# Design review: an antibody Fv against an Actinomycetes transcriptional regulator

Target sequence: MDTRFAQALHALVYISETPGTASSQALAESIGTNASHVRKLTALLKQSGLVESRQGKAGFALAKPKELITLAEVYNAVYPGKKMLHVHQDPNPECPIGQHIGAVLAAAFVGLGDQLAAVLQGQSLAGLISALYRSASSTPKGNQ

Starting Fv, numbered sequentially along each chain: VH: EVQLVQSGAEVKKPGASVKVSCKASGYNFTASKIHWVRQAPGQGLEWMGRIYPGDGVTNYAQKFQGRVTMTRDTSISTAYMELSRLRSDDTAVYYCARDPPRYWGQGTLVTVSS VL: QSVLTQPPSVSEAPRQRVTISCSGSSSNSGRYYIHWYQQLPGKAPKLLIYYNNRRAAGVSDRFSGSKSGTSASLAISGLQSEDEADYYCAAHDHRSETLVFGGGTKLTVL

Folding the sequences together gives this model.
């Protein structure tokens, strides 16, 4: 299962909200992955204009304010050239289902893909961060 | 290296349409917005609108609403701006630029004259 | 008409400091982000300062930006003859997702 989108969002939240240095190693420790994987994620985010590295200083910074980063931009950053939903290619043409399934699924996926894209476009990194702080401030106390 | 390479200069008559292309390279085309900005001779910069290539959604400056269409082809990393019902005061250099904008194309001169 | 007002021109002697103002009609300071561009004759604009005060890569630290309320400023210290150019502010309205340029300021280094 590909968790790249969630890991990218985690990285961006960490970069935005952590005082001090947001290095590849610090990100890897926070996300629970290795530094090599984080470097791949941050390279994708840099290629998309969402993060920048600082020459002469360690770590990453957001390339634009968190209010201006949509979840759709993050999704497209880490899945370049991918449609959100895919139709398999070259099904068996000797199968009645295989002959027709591509067209039927393509029609269904266009509608669903558009709805998903619209939902992601309507949400910002700032909104996600606000939700994080609300969750942290309302964490249930144990059996005190 | 981020590059935006635009189509060449065009001469048009009033009433015609023009479509300027902007081919992007060196970054993830679908994840960054493309702005279109024009500059009439001797005048300042004027924002026309922007497109998000990831989903094709546009936002146009009110002045150009109804005359401008911004599109993209993600298979060739190219954005397009089409301006219809051209007038002589549409003579300008047209730029594409990657958000916020930071990286600019070289500009495309569009001349509208009879 | 632009909602961003810049002086049409400013001038100052070499090695001195100049400030170019950019004033908006709205006082909602959390809504707008300001970018600054330098444009040499016949060239595309070059980003100097983005999101109020961030200096673009490769831009000299002689350039700085600030924003307070409805007003933003580009400061250029240690003026050089190569700084003669047109300078534009731009406001990104993140609520409406629009961008507006100021009218531009011609800087002359005397």
């Amino acid at each position: 299962m590909d968790t790249r989108f969630a890991q990218a969002l985690h990285a961006l939240v960490y970069i935005s909200e952590t005082p001090g240095t947001a290095s590849s190693q610090a990100l890897a420790e926070s996300i629970g992955t290795n530094a090599s994987h984080v470097r791949k994620l941050t390279a994708l985010l840099k290629q998309s204009g969402l993060v920048e590295s600082r020459q002469g200083k360690a770590g990453f910074a957001l390339a634009k304010p968190k209010e201006l980063i949509t979840l759709a931009e993050v999704y497209n950053a880490v899945y370049p050239g991918k449609k959100m939903l895919h139709v398999h290619q070259d099904p068996n043409p000797e199968c009645p289902i295989g002959q027709h399934i591509g067209a039927v699924l393509a029609a269904a996926f266009v509608g669903l893909g558009d709805q998903l894209a619209a939902v992601l476009q309507g949400q910002s990194l700032a909104g996600l961060i606000s939700a994080l702080y609300r969750s942290a401030s309302s964490t249930p106390k144990g059996n005190q | 290296e981020v590059q935006l390479v635009q189509s060449g200069a065009e001469v048009k008559k009033p009433g015609a349409s023009v479509k300027v292309s902007c081919k992007a390279s060196g970054y993830n085309f679908t994840a960054s917005k493309i702005h279109w900005v024009r500059q009439a001779p001797g005048q300042g910069l004027e924002w026309m609108g922007r497109i998000y290539p990831g989903d094709g959604v546009t936002n146009y400056a009110q002045k150009f609403q109804g005359r401008v269409t911004m599109t993209r082809d993600t298979s060739i990393s190219t954005a397009y701006m089409e301006l219809s019902r051209l007038r002589s005061d549409d003579t300008a250099v047209y730029y594409c630029a990657r958000d916020p904008p930071r990286y600019w194309g070289q500009g495309t001169l569009v001349t509208v004259s009879s | 008409q632009s909602v961003l007002t810049q002086p049409p021109s400013v001038s100052e002697a070499p090695r001195q400091r100049v400030t170019i103002s950019c004033s908006g009609s709205s006082s909602n300071s959390g809504r707008y982000y300001i970018h600054w561009y330098q444009q040499l004759p016949g060239k595309a604009p070059k980003l100097l300062i983005y999101y109020n005060n961030r200096r673009a890569a490769g831009v000299s630290d002689r350039f700085s930006g600030s924003k307070s309320g409805t007003s933003a400023s580009l400061a250029i210290s240690g003026l050089q003859s190569e700084d003669e150019a047109d300078y534009y502010c731009a406001a990104h309205d993140h609520r409406s997702e629009t961008l507006v340029f100021g009218g531009g300021t011609k800087l002359t280094v005397l």

Nothing here is measured in a lab: structures and outcomes alike are computed predictions.

## Variant 1

Grafting heavy-chain Y27R and S32A onto the starting design loosens its predicted grip on the target. Heavy-chain Y27 only grazes target Q47, while S32 hydrogen-bonds to the target S48 backbone. Alanine lacks that hydroxyl, a possible cause, though the variant cannot be placed reliably.

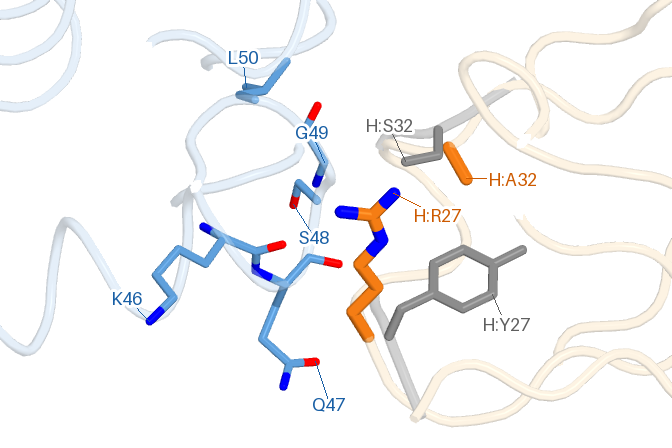
Heavy-chain Y27R and S32A overlaid on the earlier pose near target Q47 and S48, with old side chains gray, new ones orange and target residues blue. The close-ups each come from a single predicted structure, whose polar contacts are dashed; the text follows the consensus of the predictions, so the two can differ.

## Variant 2

With heavy-chain Y52W and light-chain Y33S, the Fv is modelled as a severely compromised binder. Heavy-chain Y52 hydrogen-bonds to target A72, E73 and N76; light-chain Y33 rests against target P65 and L68 and bonds to E67. The new pose is uncertain, but tryptophan may crowd one patch while serine uncovers the other.

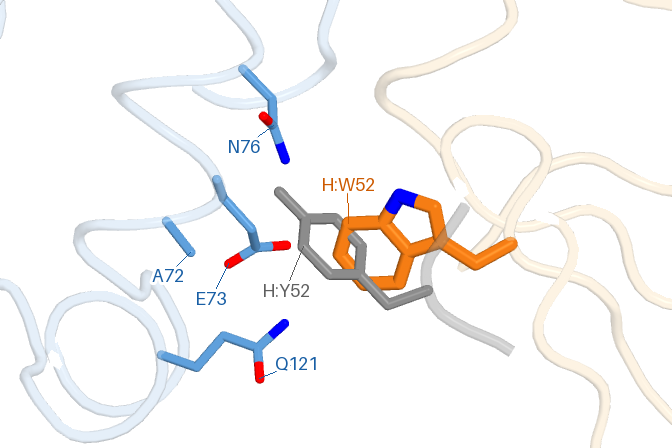
Heavy-chain Y52W beside target A72, E73 and N76.

## Variant 3

Pairing heavy-chain N28L and S32R appears highly detrimental to predicted binding. The original asparagine hydrogen-bonds to target Q47, S48 and N76, and the serine to target S48. Leucine's side chain cannot hydrogen-bond and arginine may be too bulky, though no dependable pose shows which matters.

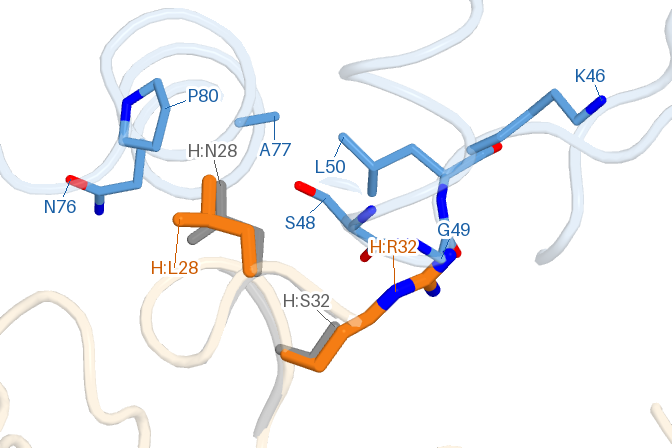
Heavy-chain N28L and S32R overlaid on the earlier pose near target S48 and N76.

## Variant 4

The variant carrying heavy-chain S32Y and R98Y with light-chain R54A is predicted to bind far less tightly than the running best. Its placement is unresolved. Heavy-chain S32 and light-chain R54 originally bond to the target backbone at S48 and L62, respectively, and two new tyrosines may overfill the space beside target K46–G49.

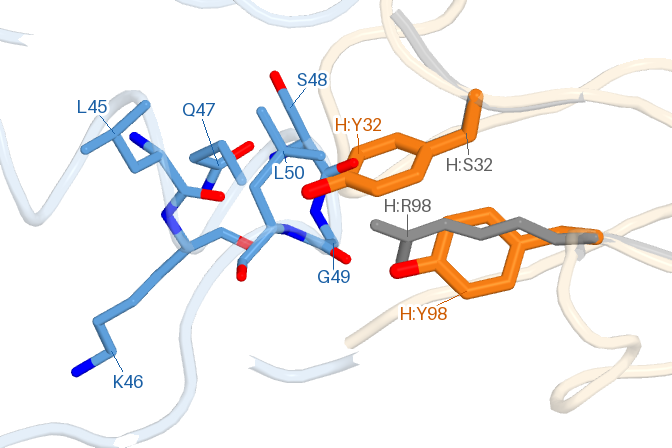
Heavy-chain S32Y and R98Y overlaid on the earlier pose along target L45–L50.

## Variant 5

Heavy-chain Y52G with light-chain Y33W and Y50S is computed to be affinity-neutral. Tryptophan still covers target P65 and L68 but drops the E67 hydrogen bond. Glycine abandons target A72, E73 and N76, and serine releases target E52. Either those contacts are dispensable or the larger ring compensates. The mutations are not kept.

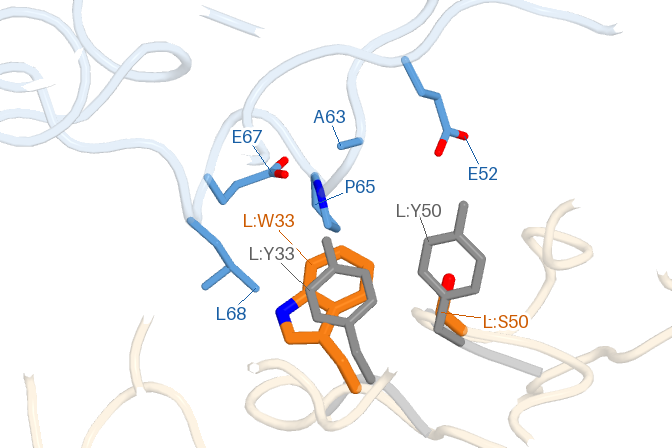
Light-chain Y33W and Y50S beside target E52, P65 and L68.

## Variant 6

With heavy-chain G54R and light-chain Y50E and Y51D, the binder is predicted to greatly underperform the running best. No clear pose emerges. Aspartate replaces a ring lying against target K64, P65 and L68, while glutamate replaces a hydrogen-bond partner of target E52 and may repel it.

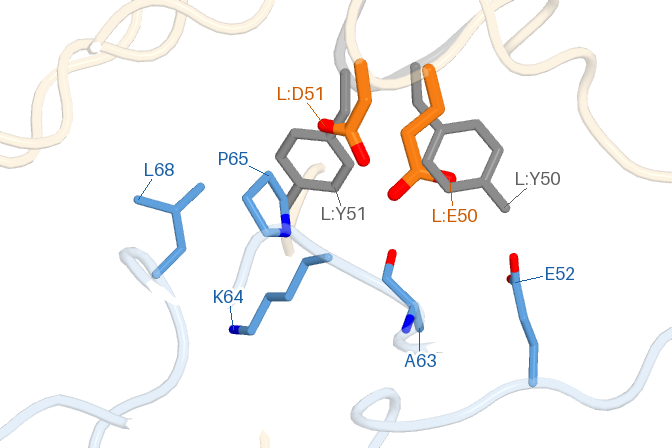
Light-chain Y50E and Y51D overlaid on the earlier pose near target E52, K64 and P65.

## Variant 7

Grafting heavy-chain N28T and D99P and light-chain R54Q onto the running best sharply loosens its modelled grip. Proline cannot keep the aspartate's salt bridge to target K64, and the other mutations may disturb hydrogen bonds to target S48, N76 and L62. Without a trustworthy pose, these remain inferences.

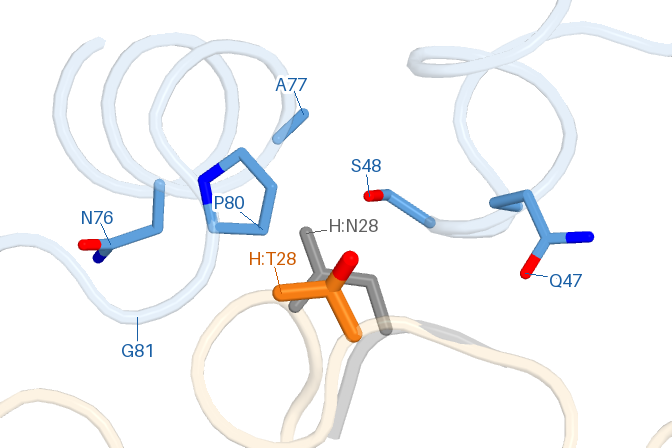
Heavy-chain N28T overlaid on the earlier pose near target Q47, S48 and N76.

## Variant 8

With heavy-chain K33Y and Y52F and light-chain D93P, the Fv is modelled as a greatly improved binder and becomes the running best. Where lysine only brushes target E73, tyrosine lies against E73 and Q121 and hydrogen-bonds to T70 and Q121. Phenylalanine trades hydrogen bonds for packing across target A72, E73 and N76, while proline just reaches target L68.

Heavy-chain D55 also gains target A117 and Q121. This wider footprint plausibly outweighs losses such as the heavy-chain R102 salt bridge to target E52, but no single mutation can be credited.

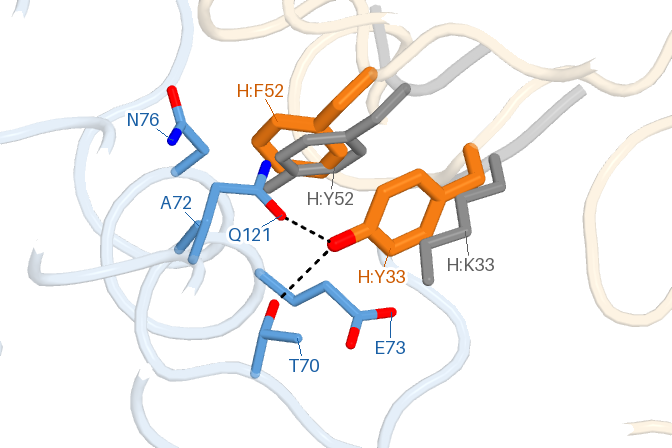
Heavy-chain K33Y and Y52F beside target T70, E73, N76 and Q121.

## Variant 9

Combining heavy-chain R102K and light-chain R95S appears beneficial to predicted binding, and both are carried forward. Neither residue at heavy-chain 102 steadily touches the target, and the serine gives up a hydrogen bond to target S124. The contacts do not explain the gain.

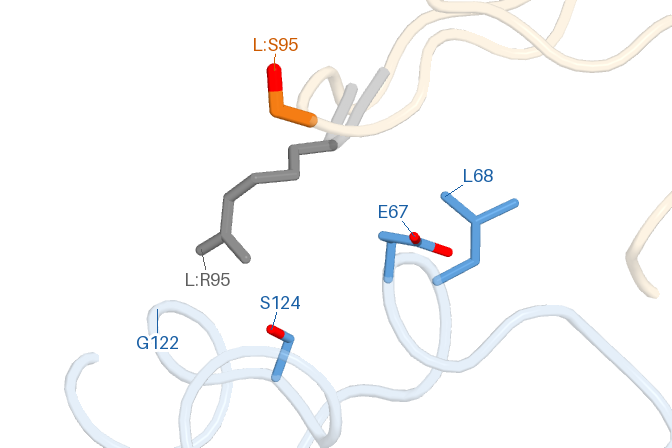
Light-chain R95S near target E67, L68 and S124.

## Variant 10

The variant carrying heavy-chain N28F and D99P with light-chain Y33F is expected to bind far less tightly than the running best. Its pose is unreliable. Each mutation removes a polar group, so the cost may lie in lost bonds to target S48 and N76, K64, or E67.

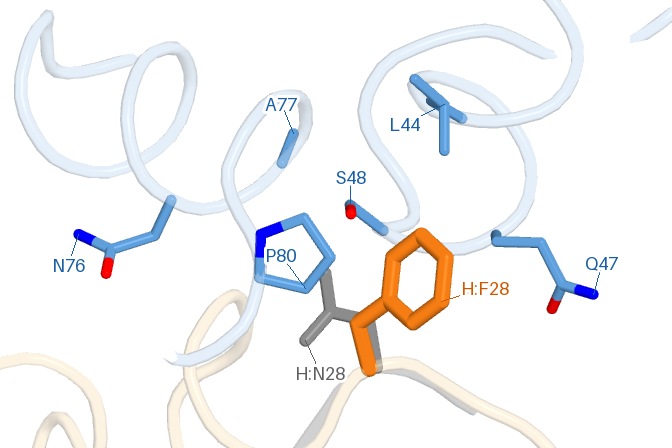
Heavy-chain N28F near target Q47, S48 and N76.

## Variant 11

Light-chain R54K, S96G and E97S are together computed to be affinity-enhancing, and join the running best. Lysine retains the salt bridge that arginine now makes with target E52, but loses backbone bonds to target L62 and A63. The other two positions make no lasting contact, leaving the improvement unexplained.

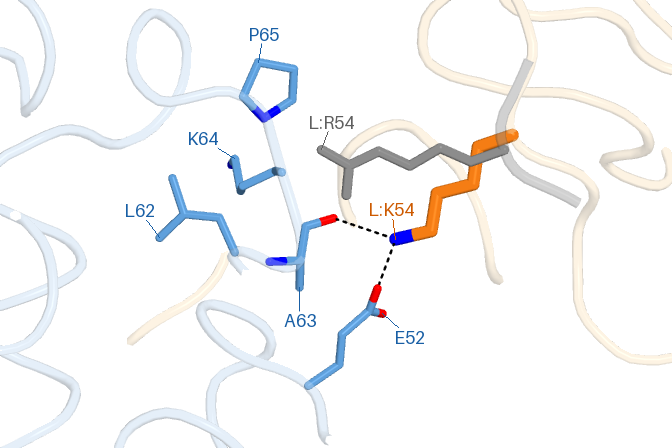
Light-chain R54K beside target E52, L62 and A63.

## Variant 12

With light-chain S29I, N53D and H92T, the binder is predicted to fall far below the running best. Threonine loses the histidine's packing against target L68, and contacts elsewhere with target T70 and E67 thin out. Light-chain positions 29 and 53 have no steady target contact, so any effect of theirs is probably indirect.

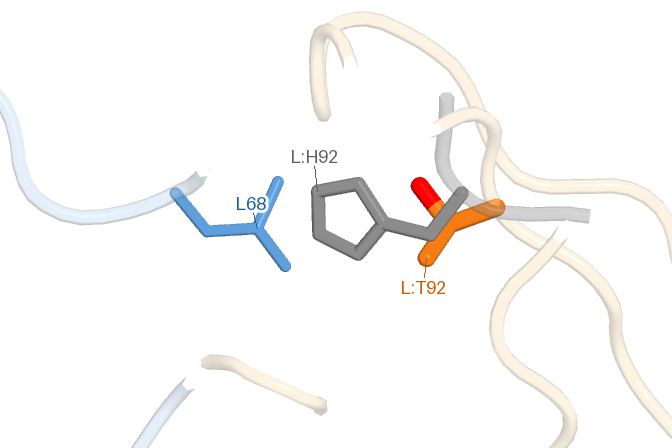
Light-chain H92T beside target L68.

## Variant 13

Grafting heavy-chain I34M and light-chain H92T onto the running best leaves its predicted grip about unchanged; neither is kept. Heavy-chain position 34 stays off the interface, and threonine only skims target L68. This suggests H92T alone does not account for variant 12.

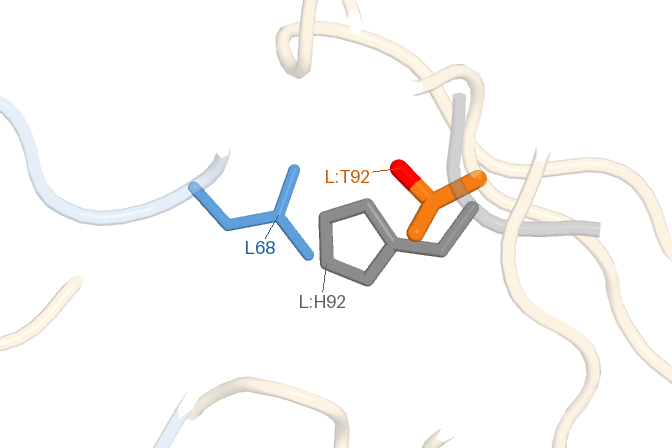
Light-chain H92T near target L68.

## Variant 14

With heavy-chain N28G, Y33L and D55R, the Fv is modelled as a badly compromised binder. Glycine gains a backbone bond to target Q47 but loses bonds to S48 and N76. Leucine forfeits target T70, E73 and Q121, while arginine keeps target A117 without the Q121 bond. Weakening both patches probably explains the drop.

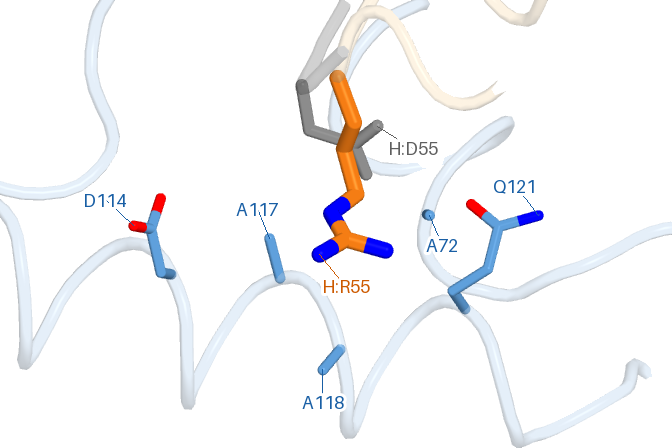
Heavy-chain D55R beside target A117 and Q121.

## Variant 15

Combining heavy-chain V57I and D99I with light-chain Y33Q appears strongly detrimental to predicted binding. No convincing pose forms. Likely causes are losing the salt bridge to target K64 and the ring over target P65 and L68, though extra bulk beside target Q121 may contribute.

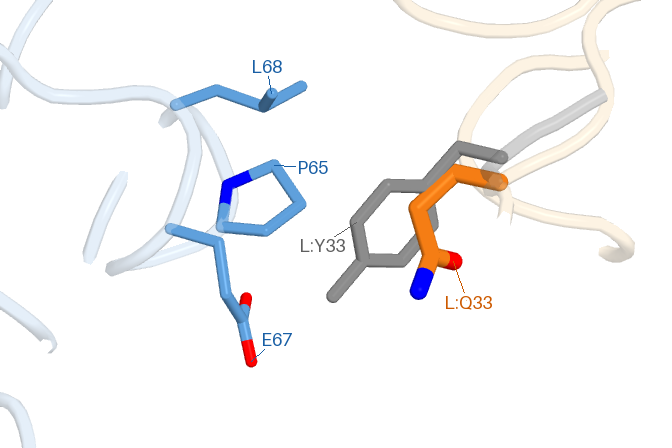
Light-chain Y33Q overlaid on the earlier pose near target P65, E67 and L68.

## What this target wants

The overall best is variant 11, predicted to bind far better than the start. It carries heavy-chain K33Y, Y52F and R102K, and light-chain R54K, D93P, R95S, S96G and E97S.

Final sequence: VH: EVQLVQSGAEVKKPGASVKVSCKASGYNFTASYIHWVRQAPGQGLEWMGRIFPGDGVTNYAQKFQGRVTMTRDTSISTAYMELSRLRSDDTAVYYCARDPPKYWGQGTLVTVSS VL: QSVLTQPPSVSEAPRQRVTISCSGSSSNSGRYYIHWYQQLPGKAPKLLIYYNNKRAAGVSDRFSGSKSGTSASLAISGLQSEDEADYYCAAHPHSGSTLVFGGGTKLTVL

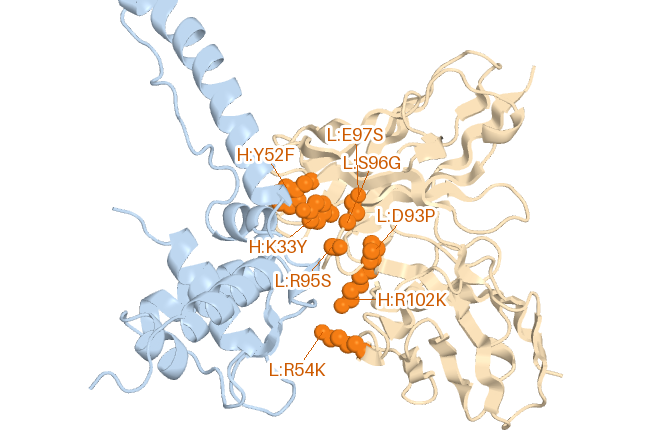
The final complex, with the target pale blue, the binder pale orange and mutated side chains as orange spheres.

On the heavy chain, the predictions favor aromatic Y33 and F52 against target T70, A72, E73 and N76, with Y33, D55 and V57 gathered around target Q121. They also favor small polar side chains at heavy-chain 28 and 32, near target S48, and acidic heavy-chain D99 opposite target K64.

On the light chain, they favor aromatic rings at 33 and 51 over target P65 and L68, and a positive charge at 54 facing target E52.

They disfavor variants that put bulk at heavy-chain 32, replace heavy-chain N28 or D99, or strip the ring from light-chain 51 or either chain's position 33. Every variant combines mutations, so each single-position preference remains an inference.